Antibody Fv variants against the RelE toxin

The target is RelE, the toxin of the RelE/RelB toxin-antitoxin system from Pseudomonadota: MLTTITELPEYIKRADSLLTDFERRAVIDYLAEHPLAGDVMEGTGGIRKLRWGRGSKGKSGGVRVIYYYHDQRIPLYLLTMFGKGERANLSKADRNALSRLVSILVRTALEVNHG

The starting Fv, numbered sequentially along each chain, is: VH: EVQLVESGGGLVQPGGSLRLSCAASGFTFDDYAMNWVRQAPGKGLEWVGEIVELLGLLTTHYAESVKGRFTISRDDSKNSLYLQMNSLKTEDTAVYYCAREPQGLGFFTVPVSGDFPWGQGTTVTVSS VL: DIVMTQTPLSLSVTPGQPASISCKSSQSVTVDDVVSHLNWVLQKPGQSPQRLIYEGSKRASGVPDRFSGSGSGTDFTLKISRVEAEDVGVYYCMQSLVGLTFGQGTKLEIK

This is the structural model for those sequences.
Amino acid sequence: MLTTITELPEYIKRADSLLTDFERRAVIDYLAEHPLAGDVMEGTGGIRKLRWGRGSKGKSGGVRVIYYYHDQRIPLYLLTMFGKGERANLSKADRNALSRLVSILVRTALEVNHG
Amino acid sequence: EVQLVESGGGLVQPGGSLRLSCAASGFTFDDYAMNWVRQAPGKGLEWVGEIVELLGLLTTHYAESVKGRFTISRDDSKNSLYLQMNSLKTEDTAVYYCAREPQGLGFFTVPVSGDFPWGQGTTVTVSS
Amino acid sequence: DIVMTQTPLSLSVTPGQPASISCKSSQSVTVDDVVSHLNWVLQKPGQSPQRLIYEGSKRASGVPDRFSGSGSGTDFTLKISRVEAEDVGVYYCMQSLVGLTFGQGTKLEIK
């Protein structure tokens, strides 16, 4: 069973800004094979952060991919992305909002399957 | 000063329709999720539904008791929240409140103060 | 889907005495044992509801420190260390993880 990957509008916007088309595909291919690779962000209900490097030399380059994966019954959701110099540490308020988003995504996915 | 003002309530017969409005001021309306909550005479608070935008994903959700009959919408250019109520039943008789809470993640999200402001309510009576 | 159950449904309290209200949810409203989506709301007579407590234990702006919230998971408590006349009203617990769901309310009266 293949994992379905869904990009949220914010992820699309950030990826267009931060990645090439090739790199966008590479992230998707990697997460399709390794959905648990990212570190779980505490207090979010299972949202993960994956560090994605471009292989830049002499300077730390890359992005942090923020995504949600529960299991194969629900799409892997690509949520947002941060560049290396951007704030990637979430406040408690951000974690509250992400917890709520997770509940919305799960409820929406399960309602489609059952209804 | 944050203000939420509901309007549009009134008397309507069963099966009728009514549209409620909530005018918002004193804050950046686009930054907040909005809720409708109702209270039947002598009863407790009952959630009606929400309109939420997180990470560009705009969603609406409804209590089972109103799903399919009520529609929530917002017009950010007018700082207004709406509740379209169709196929009204006597059990929809209540005071209807709008309420605000923060939504959205991002680099520009304002810290939450713990406030959950509510309007003063508008009364809907469904009776023959 | 999430049912919120409050006890007691009514309290009659002598001014200056403590009060305690219990709230149980049918499912955990605490995510990862860190973030609680549990709120306490007060509706004073003739007024709109107002939030007292969010995230299980944090006081909203302007709420006196005699109000405190505690608990996690499925079990939460609101305490008022010294009830005052202005505290009269109906207290609701409310989860905000999956929509908003309210308890039945607890009416607080002064004896």

All structures and binding outcomes here are predictions, drawn from scoring a modeled interface rather than from measurement.

The first mutant combines light V34I and K58D and is predicted to bind better than the start. In CDR-L2, K58 puts a positive charge beside target K92, whereas D58 forms a salt bridge with it. In CDR-L1, V34 lies against target E42 and G43, and I34 keeps only E42. Turning repulsion into attraction is the likelier source of the gain, though neither change is tested alone. Both are carried forward.

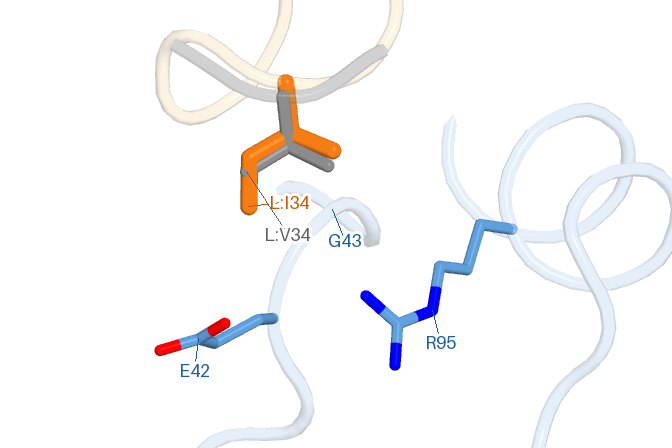
Light V34I, with the old side chain in gray, the new one in orange and target E42, G43 and R95 in blue. Dashes in these pictures mark polar contacts in a single prediction; the text goes by what most predictions agree on, which may be fewer bonds.

Heavy V112N, in CDR-H3, is a predicted gain over the best design so far. The valine rests on target A93, which the asparagine only grazes, but heavy T109 now hydrogen bonds to the A93 backbone. The benefit may therefore be indirect, arising from how the loop settles. N112 is kept.

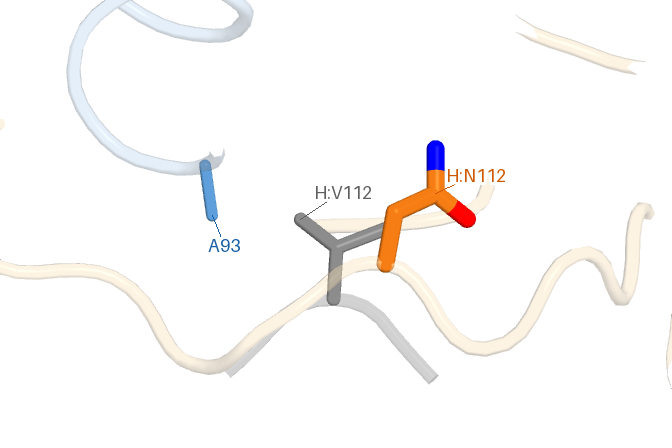
Heavy V112N beside target A93.

Heavy V52T with heavy F107K is far inferior by the score. In CDR-H2, T52 touches target I104 just as the valine does. In CDR-H3, F107 sits against a largely nonpolar patch of target I66, T80, F82 and L98, while the lysine finds no stable partner. Losing the aromatic ring probably accounts for much of the drop, although V52T may contribute. Neither change is kept.

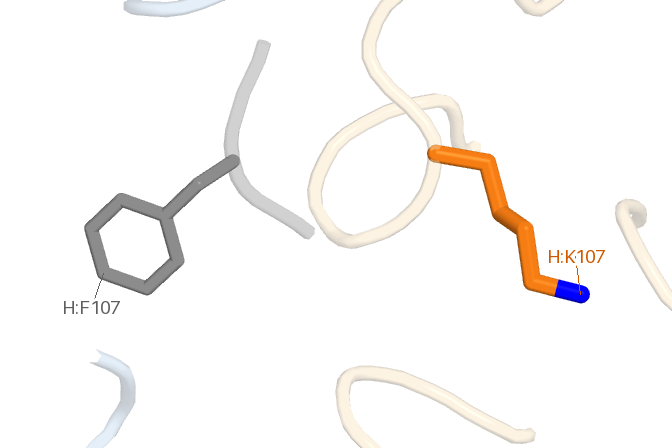
Heavy F107K, with the old binder overlaid on the new pose and no target residue near enough to draw.

Pairing heavy V52W with heavy L105Y brings a large predicted loss. W52 retains target I104 and reaches R100, while in CDR-H3, Y105 gives up the leucine's contacts with target A97 and R100 and only brushes E10. Heavy L55 also loses its backbone hydrogen bond to target E10. The two bulkier rings may force the loops to sit differently, and the pair is dropped.

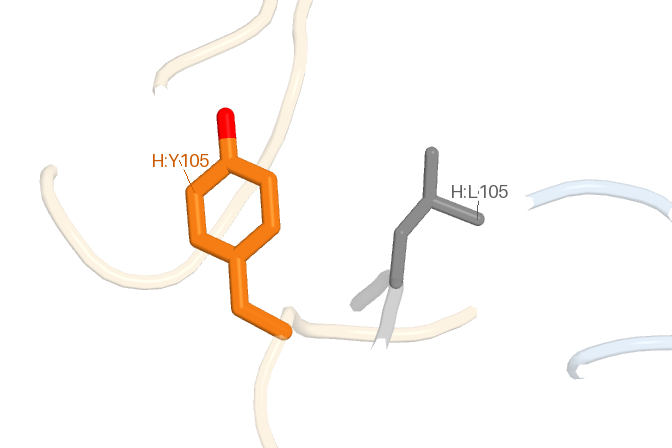
Heavy L105Y, with the old binder placed on the new pose and no target residue within drawing range.

Heavy L105H alone leaves the score about level. The histidine makes no lasting contact in place of those with target A97 and R100, but heavy F108 picks up packing against target L90 and D94. L105 thus seems dispensable, which casts some suspicion on W52 in the previous mutant, though tyrosine need not behave like histidine. The leucine stays.

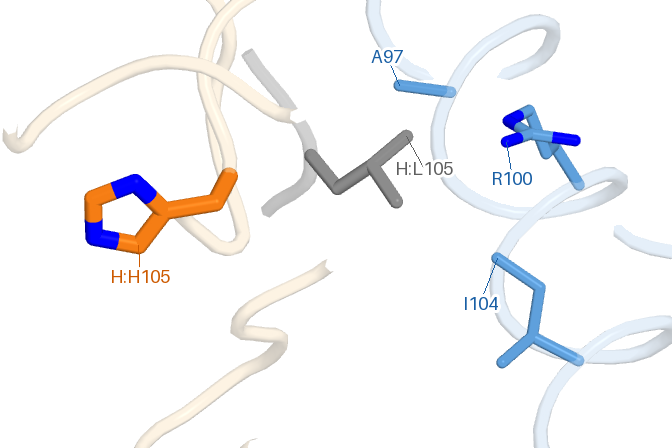
Heavy L105H with target A97, R100 and I104.

The mutant carrying heavy L54N and light V35L is predicted to bind much worse. L54, in CDR-H2, covers L101, I104 and L105 on a target helix, and the polar asparagine keeps only L101. In CDR-L1, L35 retains target R95 and N96 but trades G43 for K92. Heavy T109 also loses its hydrogen bonds to target A93 and D94. Reduced nonpolar cover or a shift caused by the larger L35 could be responsible, and both changes are discarded.

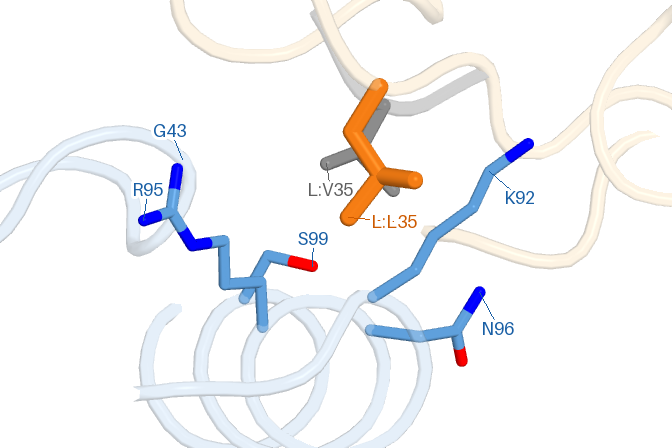
Light V35L among target G43, K92, R95, N96 and S99.

Heavy L55W plus G56W, adjacent in CDR-H2, is inferior by the score. L55 nestles among target L8, E10, L79 and L101 and makes a backbone-to-backbone hydrogen bond with E10, whereas W55 touches only P9. W56 reaches target L8, P9 and L105, where the glycine merely skims P9. That added surface apparently fails to repay the loss of the leucine's fit and the backbone bond, and the mutant is set aside.

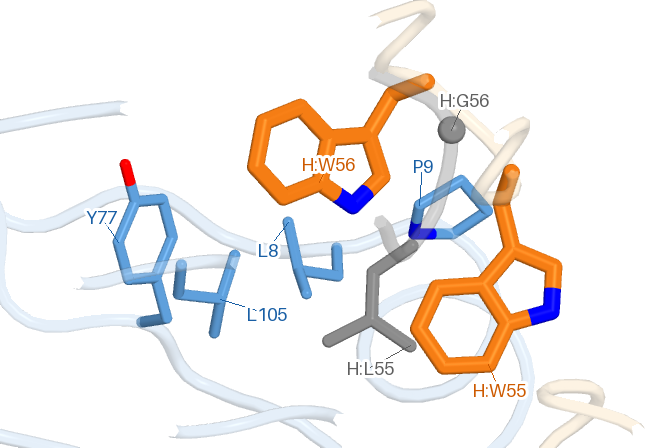
Heavy L55W and G56W with target L8, P9, Y77 and L105, the old binder overlaid on the new pose.

A large predicted loss follows from heavy G106R with light D32H. G106, in CDR-H3, lies at the edge of contact with target A97, L98 and L101, and the arginine holds on to nothing. D32, in CDR-L1, hydrogen bonds to the backbone of target G43, T44 and G45, while histidine still leans on this loop but bonds only to G43. A carboxylate suits a run of backbone NH groups, and there may be little room for arginine at heavy 106, so either change could be costly. Neither is retained.

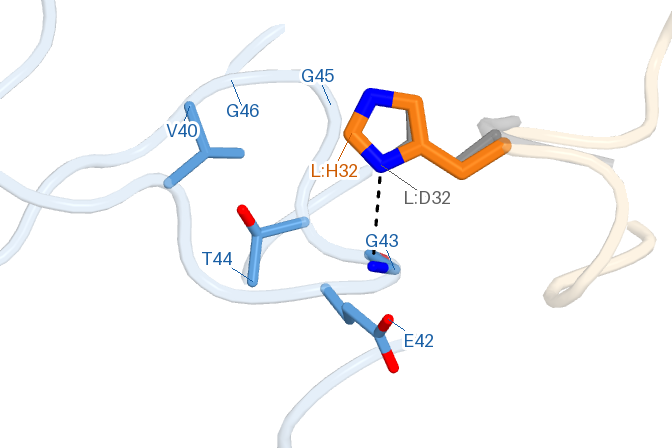
Light D32H beside the target stretch that includes E42, G43, T44 and G45.

Heavy E101K, in CDR-H3, is far inferior by the score. E101 forms a salt bridge with target R100, and lysine would bring a like charge to that arginine. Repulsion is a reasonable inference, but the mutant cannot be placed reliably on the target, so its contacts are unknown. E101 stays.

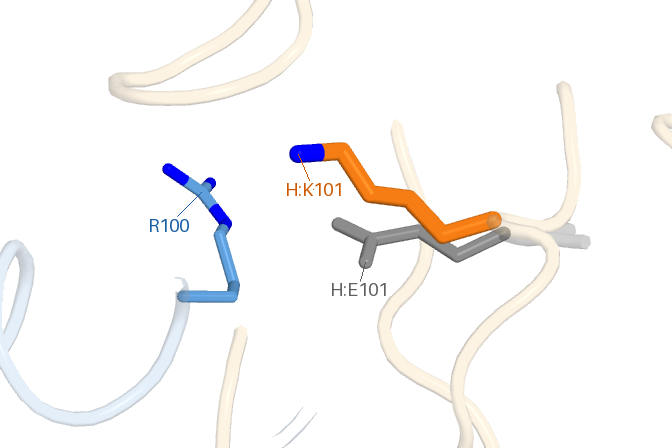
Heavy E101K with target R100.

With heavy Q103F and light H37T, the Fv is predicted to bind much worse. In CDR-H3, the glutamine's hydrogen bond to the target A93 backbone gives way to a ring lying on A97 and R100. In CDR-L1, H37 contacts target N96 and R100 and hydrogen bonds to S99, while the shorter threonine hardly reaches N96. Losing the histidine's contacts is a plausible cause, but the bulk of F103 cannot be ruled out. Both changes are dropped.

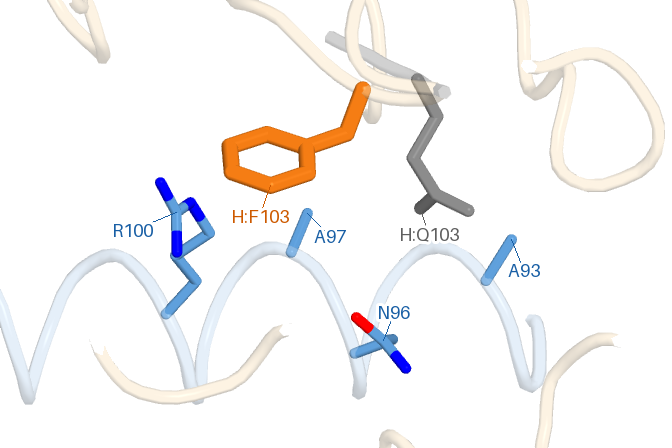
Heavy Q103F near target A93, N96, A97 and R100.

Heavy L54F with light E55D gives essentially no predicted change. F54 keeps target L101 and exchanges I104 and L105 for A97 and L98, remaining on nonpolar parts of the helix. In CDR-L2, D55 preserves the glutamate's salt bridge to target K92 and hydrogen bond to N96. Conserved chemistry at both sites may explain the tie, and the best design so far stands.

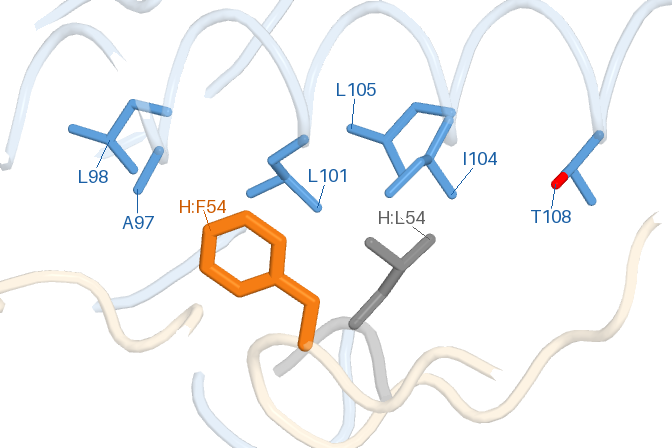
Heavy L54F along target A97, L98, L101, I104 and L105.

Heavy L54R with heavy Q103L is superior by the score. R54 gives up target I104 and L105 but still lies against L101 and adds a hydrogen bond to the A97 backbone. Arginine offers a long aliphatic stem and a distant hydrogen-bond donor, a reach that asparagine lacks. L103 exchanges the bond to the target A93 backbone for packing on A97 and R100. F103 touches the same residues in a much poorer mutant, so those contacts alone do not explain the gain. The credit goes to the pair, and both are carried forward.

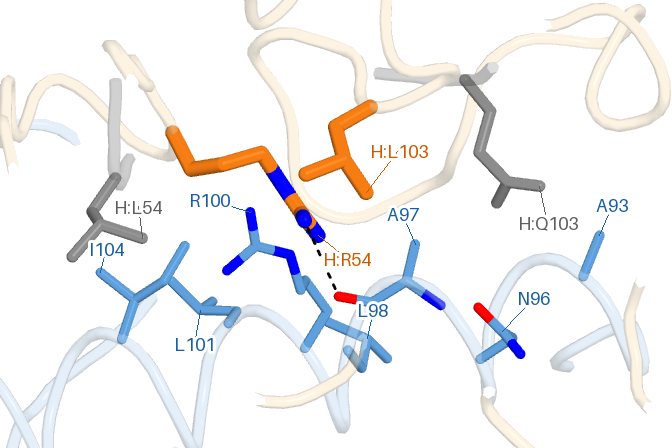
Heavy L54R and Q103L with target residues including A93, A97, R100 and L101.

Light V31S, in CDR-L1, is predicted to bind about as well as this new best design. The valine rests against target S99 and the serine hydrogen bonds to it, while light H37 loses its own bond to S99. One interaction seems simply to replace another, and V31 stays.

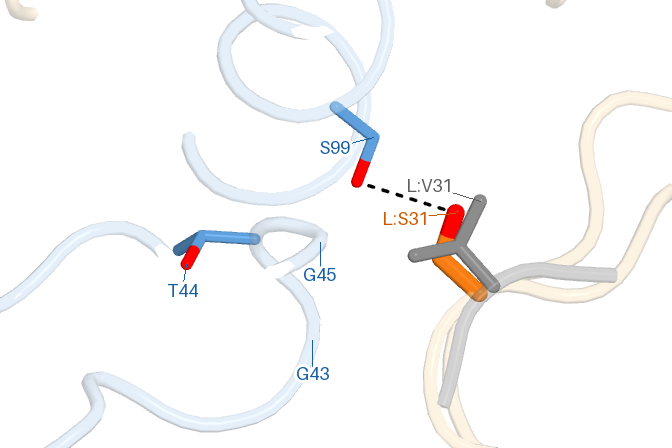
Light V31S with target G43, T44, G45 and S99.

Heavy S113G, in CDR-H3, is roughly neutral by the score. The serine has only a glancing contact with target A93 and the glycine has none that persists, suggesting that this side chain contributes little. The change is not adopted.

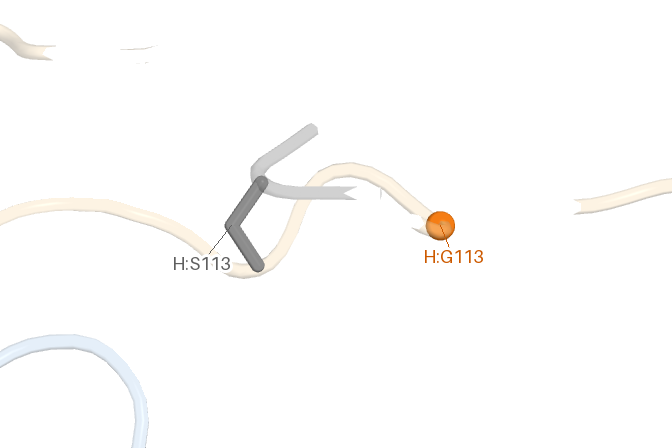
Heavy S113G, with the old binder superposed on the new pose and no target residue close enough to show.

Heavy E50R, in CDR-H2, produces a large predicted loss. E50 forms a salt bridge with target R100, whereas the arginine lies against target I104 and brings its positive charge close to R107. As with heavy E101K, reversing a charge that faces this basic stretch of helix is the likely cause. E50 stays.

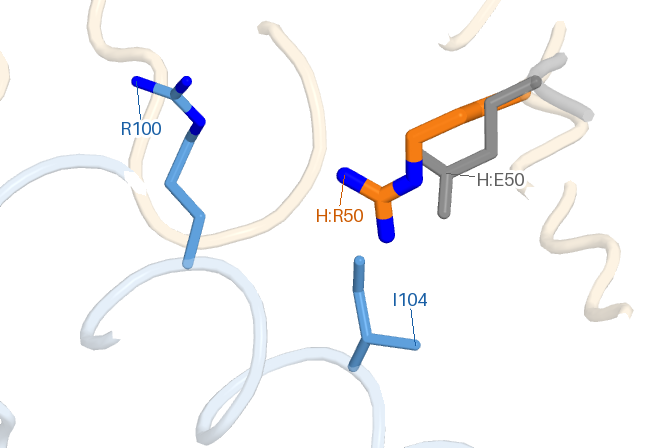
Heavy E50R with target R100 and I104.

The best design overall carries light V34I and K58D with heavy L54R, Q103L and V112N. It is predicted to bind far better than the start, and its interface is modeled with confidence. Its sequence is: VH: EVQLVESGGGLVQPGGSLRLSCAASGFTFDDYAMNWVRQAPGKGLEWVGEIVERLGLLTTHYAESVKGRFTISRDDSKNSLYLQMNSLKTEDTAVYYCAREPLGLGFFTVPNSGDFPWGQGTTVTVSS VL: DIVMTQTPLSLSVTPGQPASISCKSSQSVTVDDIVSHLNWVLQKPGQSPQRLIYEGSDRASGVPDRFSGSGSGTDFTLKISRVEAEDVGVYYCMQSLVGLTFGQGTKLEIK

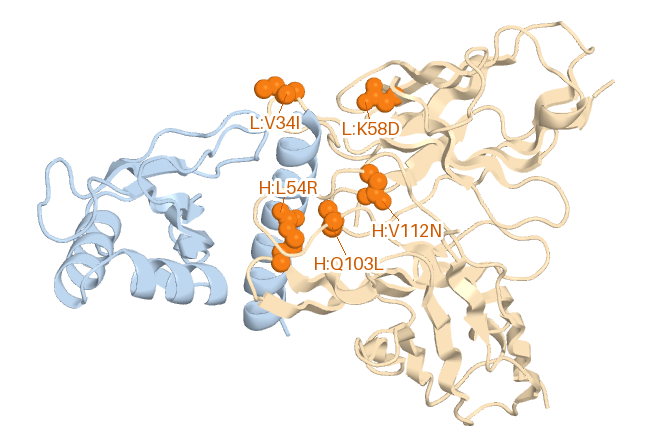
The whole final complex, with the target in pale blue, the binder in pale orange and side chains that differ from the start as orange spheres.

The predictions favor a binder that meets the basic residues of the target helix running from K92 to E111 with acidic side chains. Heavy E50 and E101 both pair with target R100, and a positive residue at either position is by itself a large predicted loss. An aspartate at light 58 likewise appears to suit target K92.

Around these charges, the favored design has an aromatic ring at heavy 107 for the patch around target F82 and L98, a leucine at heavy 55 beside target L8 and E10, and a compact valine at heavy 52 against target I104. Heavy R54 and L103 together cover target A97, R100 and L101. The light chain supplies polar partners, with D32 bonding to the backbone of target G43 to G45, H37 to S99 and E55 to N96. Support for these choices comes from contacts and paired changes, so it is less certain for any one position. Asparagine at heavy 112 is favored over valine on its own, despite making little direct contact.

Heavy 105, heavy 113 and light 31 tolerate the single changes tried there without predicted benefit. Above all, the predictions argue against positive charge at heavy 50 or 101 and, more tentatively, against tryptophans in CDR-H2, loss of the ring at heavy 107, and replacements that strip hydrogen bonds from light 32 or 37.